# A nanobody against a YdhG-like protein

The target, a YdhG-like domain-containing protein from Alkalibacterium: MDTFDEYLKAIDDEEMRQKISDIYQHVEKEFPDLGKRIAWSQPMYTDHDTFIIAFSAARNHISVAPEKAALRKFKEEIEGAEYELLKETFKIKRKQPVNYDLLDEMIRYNIEDKKDCTTFWRK

The starting nanobody: QVQLVESGGGLVQAGDSLRLSCAASGRDDDVFAMGWFRQAPGKERERVASIGLNVVITDYADSVKGRFTISRDNAKRTLYLQMNTLKPEDTAVYYCAAGVWGFRIYWGQGTQVTVSS

The two are predicted to dock like this:
């Protein structure tokens, strides 16, 4: 698995495939300078060879993985959007609208907060 | 957090087959992928195979392609590695691993596979 397109093709559910594809298209339009990486068969966005955010499809939700620091920073906004918050991710359920403004804020936060980061993940 | 227990290792002859199992238990809601790694004496641990949990995509090290097959039984929460046409160079401790969002990899304790010529 070497590209986001190959990941998308592996998603059998058309609705979930389209939902995550729309997220990818939005992110790449708004943040065209992000790097892209596949690790453990998961699409990830990077900046300066550091992890920024990942989105993965499940049967009935999209998992958003922005690292713990971003989850803590945006906890109230995540809960206000009625997304299910976990320790390392939050879920956007199949029938929930994607809050693109929130995703953009999280991505901007991570880019700035990790600008001097020399490791792939935060410590 | 997720806990991993491997089984199925042993001593076999070159050309034999062996199936490793890895039972997962505990909290796994942040696990996005699982895999098998191996470490031979005097060498670094290397990736053998991996599989995505929600989108089922497999990946293999070149040295095992066509001989090894990774699979998962979601109902049993068990990861398998079917190892066919074993060679002496496959001798190693095999580790089950779970990739968890963040930067953590959780490891099992390992199971020894020894392939005699």

Numbering runs sequentially along each chain, without an antibody scheme. The site includes target helix residues Y7 and A10, strand residues such as Q42, M44, F51 and A54, and loop residues such as W40, E88 and W121. All structures and binding effects here come from computation rather than measurement.

Each candidate makes one replacement in the working design, the best nanobody so far, and is compared with it.

## CDR3 and the target's strands and loops

Problem: If G99A were adopted in CDR3, would it be worth keeping for predicted binding?

Solution: Yes, modelled binding improves. Glycine only grazes target W40, whereas alanine's methyl group rests against it, probably filling a small gap. Binder F32 also gains contact with target M44. G99A enters the working design.

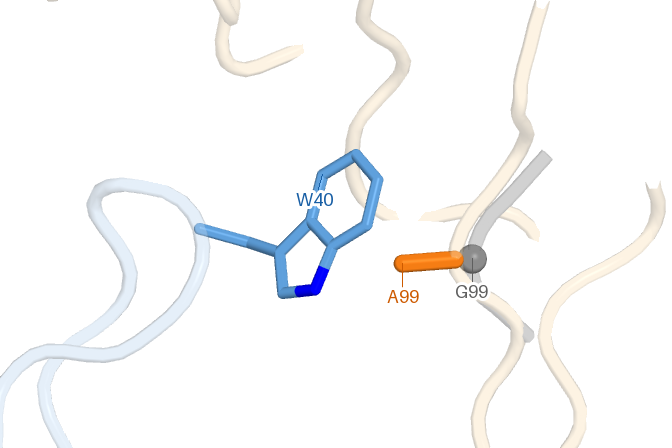
G99A beside target W40, with the old side chain in gray, the new in orange and the target's residues in blue. Only one of the repeated predictions is pictured each time, with dashes for its possible hydrogen bonds; some don't hold up in repeat predictions, and the text doesn't count them.

Problem: True or false: W101Y strengthens predicted binding.

Solution: False; computed binding gets weaker. This CDR3 tryptophan spreads across target Q42, M44, F51, A54, A65 and T89. Tyrosine keeps only T89 and adds S63. Binder F103 picks up M44 and F51, but apparently cannot make up for the broader ring. W101 stays.

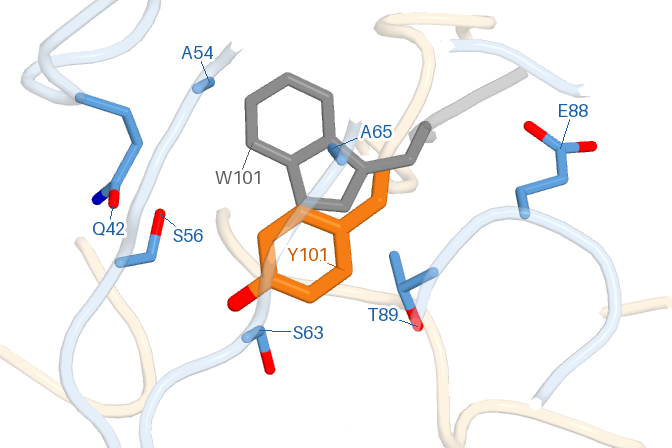
W101Y with target Q42, A54, S56, S63, A65, E88 and T89.

Problem: Does A99F improve, impair or maintain modelled binding?

Solution: It likely impairs it. Phenylalanine touches target W40 just as alanine does, so the contacts leave the decline unexplained. The space may be too tight for a ring.

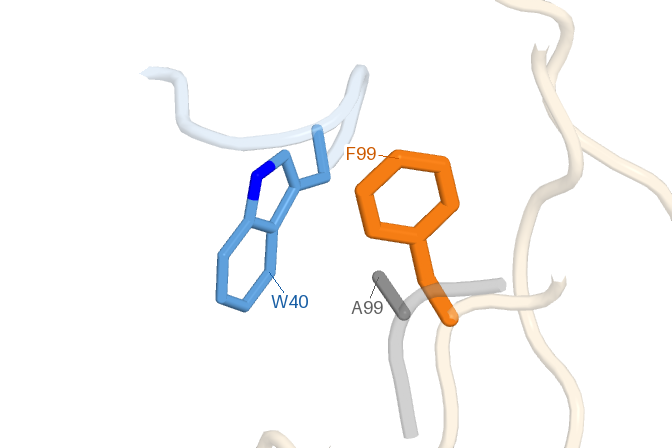
A99F beside target W40.

Problem: Would G102R, also in CDR3, be worth keeping for predicted binding?

Solution: No, computed binding declines sharply. Glycine hardly meets target E88, while arginine lies against target W121 and hydrogen-bonds to the backbone of target R122. Yet binder D30, F32 and I57 lose their respective contacts with target E88, M44 and S41. Accommodating the long side chain may disturb the wider fit.

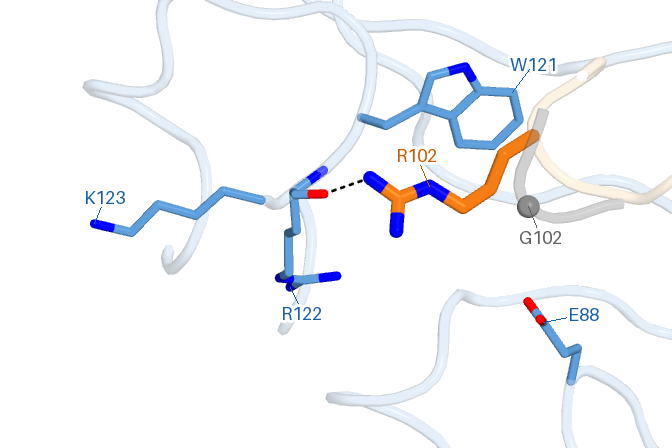
G102R with target E88, W121, R122 and K123, the old binder overlaid on the new pose.

Problem: True or false: G102Y strengthens predicted binding.

Solution: False; modelled binding weakens. Tyrosine reaches target F51, A65, E67, E88 and W121, with hydrogen bonds to the backbone of E67 and E88. Meanwhile, binder W101 loses target M44 and F51. The new contacts seem to come at the expense of established ones.

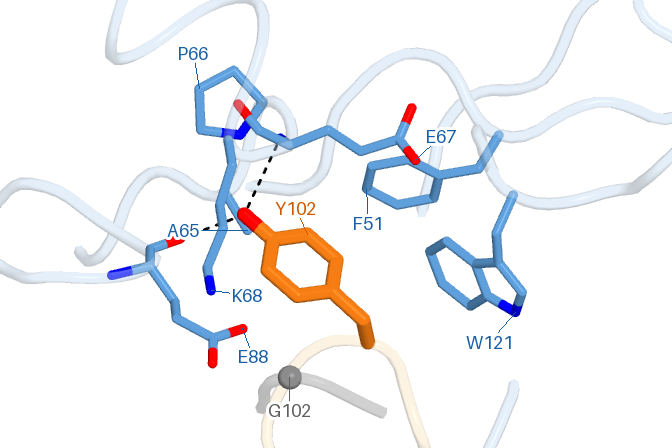
G102Y with target F51, A65, P66, E67, K68, E88 and W121, the old binder overlaid on the new pose.

Problem: Estimate whether A99L improves, impairs or maintains predicted binding.

Solution: It likely impairs it severely. Leucine still meets target W40, but binder F32 loses target M44 and binder W101 loses target F51. The branched side chain plausibly crowds its neighbours out of place.

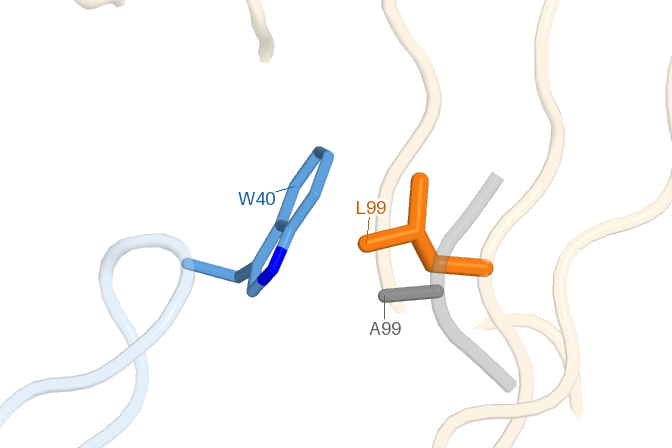
A99L beside target W40.

Problem: If W101N were adopted, would modelled binding benefit?

Solution: No, it is predicted to fall steeply. Small, polar asparagine gives up tryptophan's broad footprint and merely brushes target E88 and T89. Binder F103 again takes up some of the vacated surface. Together with the milder loss for tyrosine, this suggests that the patch needs a large ring.

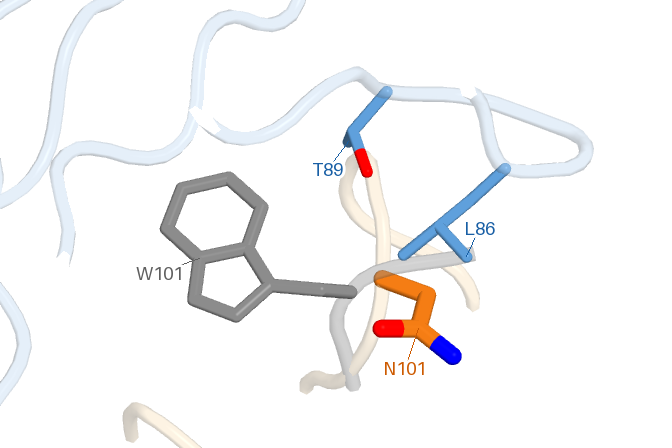
W101N with target L86 and T89, the old binder overlaid on the new pose.

## CDR2 at the helix, CDR3 at the loops

Problem: True or false: I57V, in CDR2, strengthens predicted binding.

Solution: False; computed binding gets weaker. Isoleucine touches target M1, Y7, A10 and S41. Valine, one carbon shorter, keeps M1 and S41 but misses the helix residues, so the extra nonpolar reach probably matters. I57 stays.

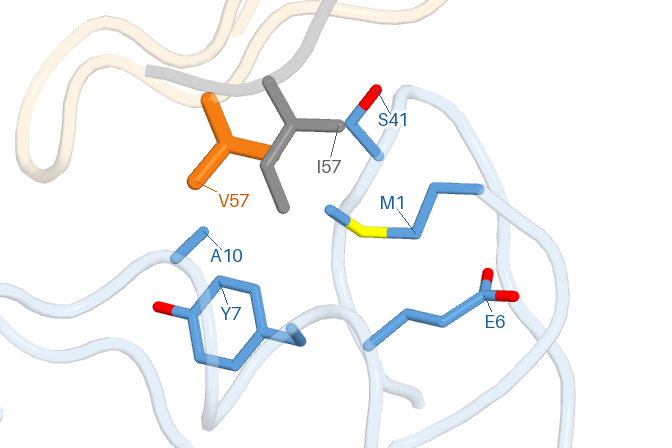
I57V with target M1, E6, Y7, A10 and S41.

Problem: Does A99Y improve, impair or maintain modelled binding?

Solution: It likely impairs it. Tyrosine keeps alanine's contact with target W40, but binder F32 and W101 lose target M44 and F51, respectively. Every larger side chain tried here fares worse than alanine, which points to limited room.

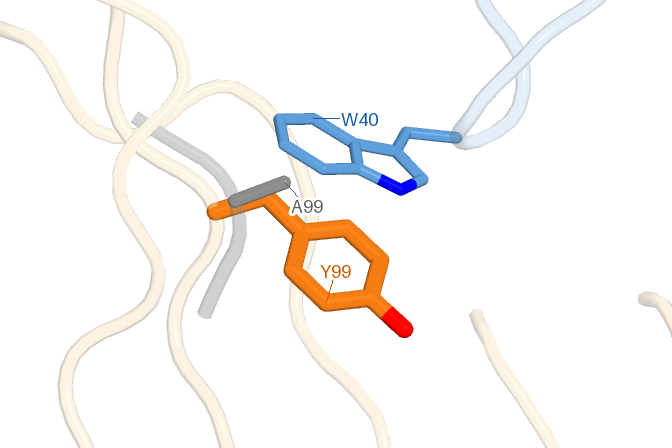
A99Y beside target W40.

Problem: Would G102P be worth keeping for predicted binding?

Solution: No, computed binding drops greatly. Proline trades glycine's faint touch on target E88 for packing against target W121, while binder F32 loses target M44. Proline restricts the backbone and may deny the loop a shape that glycine allows.

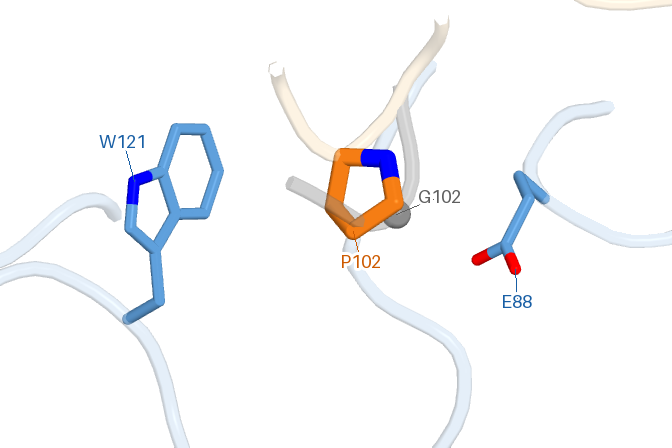
G102P with target E88 and W121.

## CDR1 and CDR2

Problem: True or false: F32Y, in CDR1, strengthens predicted binding.

Solution: True, modelled binding improves. Tyrosine retains phenylalanine's contacts with target W40, Q42 and M44, and binder F103 gains a backbone hydrogen bond to target W121. The added hydroxyl may subtly settle the neighbouring loop, though the contacts do not establish this. F32Y joins G99A in the working design.

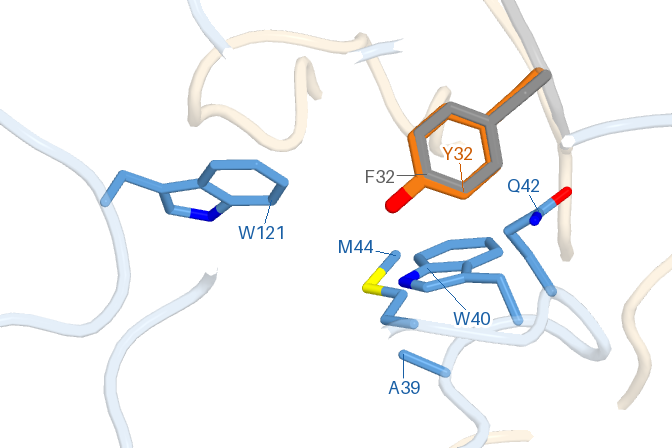
F32Y with target A39, W40, Q42, M44 and W121.

Problem: Estimate whether V56R, in CDR2, improves, impairs or maintains predicted binding.

Solution: It likely maintains it. Neither valine nor arginine makes lasting contact with the target, which presumably explains why the added size and charge matter so little. V56 stays.

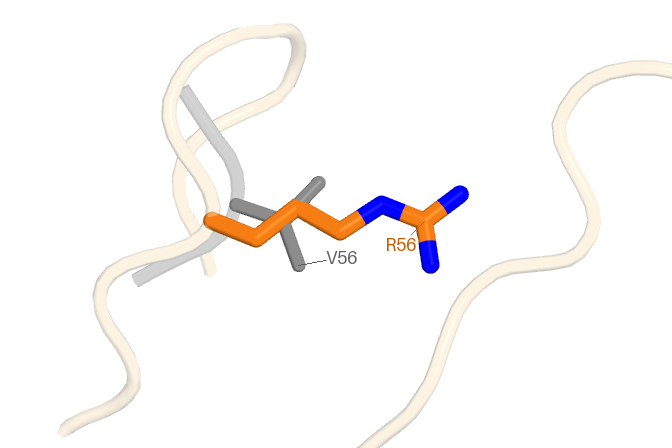
V56R, with no target residue near enough to be drawn.

## CDR3 around W40, E88 and W121

Problem: If G102D were adopted, would modelled binding benefit?

Solution: No, it is predicted to decline sharply. Where glycine skims target E88 and W121, aspartate forms a salt bridge with target K68 but also presses against the negatively charged E88. Repulsion may add to the cost of giving up glycine.

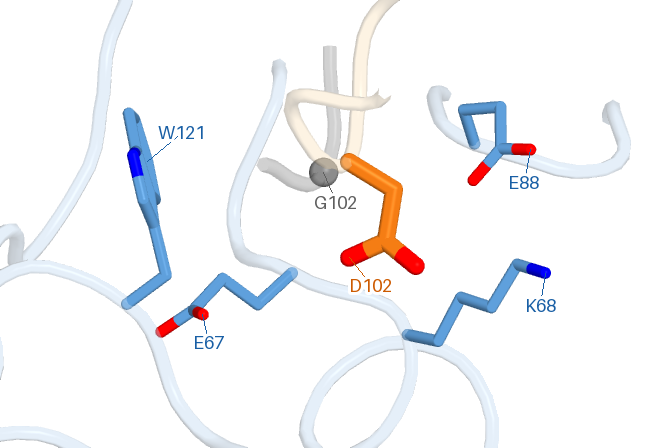
G102D with target E67, K68, E88 and W121.

Problem: True or false: G102L strengthens predicted binding.

Solution: False; computed binding gets much weaker. Leucine settles against target A39, W40, M44 and W121, with a backbone hydrogen bond to W121. However, binder Y32 loses target M44 and binder W101 loses target F51. Charged, aromatic, cyclic and aliphatic replacements all fare worse here, suggesting that the loop needs glycine's small size or backbone freedom.

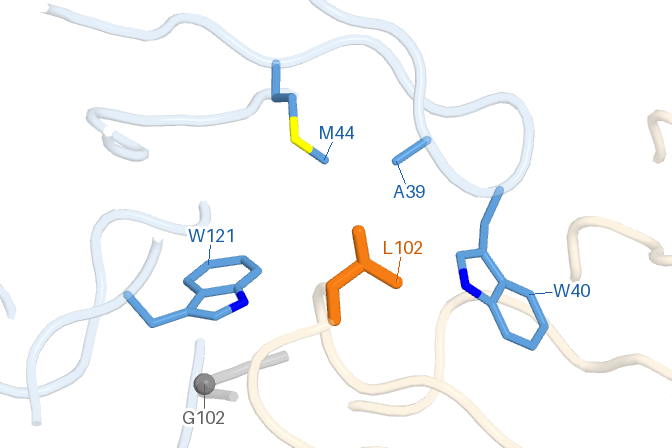
G102L with target A39, W40, M44 and W121, the old binder overlaid on the new pose.

Problem: Does A99G improve, impair or maintain modelled binding?

Solution: It likely impairs it greatly. Without the methyl group, position 99 once more only grazes target W40, and binder S50 loses its contact with W40 too. Alanine's predicted advantage thus holds with Y32 present, and A99 stays.

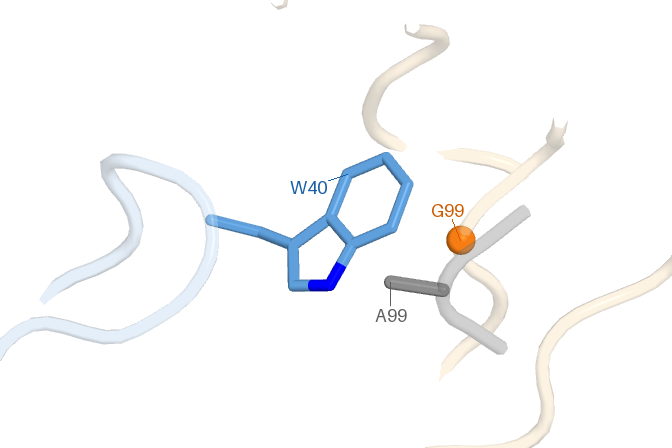
A99G beside target W40.

Problem: Would F103G, in CDR3, be worth keeping for predicted binding?

Solution: Yes, computed binding improves. Phenylalanine lies against target W121 and makes a backbone hydrogen bond to it, while glycine scarcely touches it, so these contacts do not explain the gain. Removing the ring might ease strain in the loop. A close approach between the like charges of binder D30 and target E88 also disappears. F103G enters the working design.

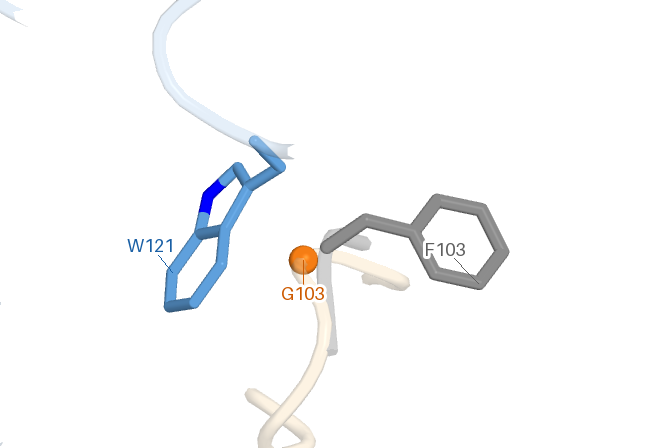
F103G beside target W121.

## The whole interface

The best design carries F32Y/G99A/F103G. It is predicted to bind far better than the starting nanobody, and its interface is modelled with confidence.

Its sequence: QVQLVESGGGLVQAGDSLRLSCAASGRDDDVYAMGWFRQAPGKERERVASIGLNVVITDYADSVKGRFTISRDNAKRTLYLQMNTLKPEDTAVYYCAAAVWGGRIYWGQGTQVTVSS

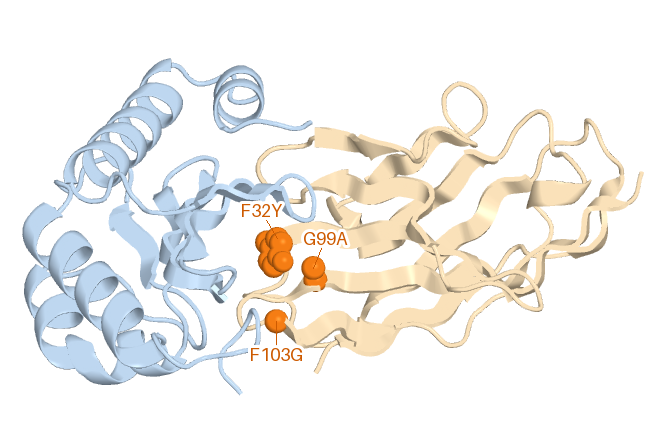
The final complex, with the target in pale blue, the binder in pale orange and the side chains that differ from the start as orange spheres.

What does this target want from a binder? The predictions favor a broad tryptophan at binder 101, covering target Q42, M44, F51, A54 and A65 and reaching E88, T89 and W121. Around target W40, they favor tyrosine at binder 32 and alanine at 99, alongside the untested A33 and framework F37. At the target helix, they favor isoleucine's reach at binder 57, with the untested V55 packing nearby.

They also favor glycine at binder 102 and, over phenylalanine, at 103, while position 56 appears to tolerate arginine. They argue against shrinking 101 or 57, against either bulk or glycine at 99, and against adding a side chain at 102, even one that brings new hydrogen bonds or a salt bridge.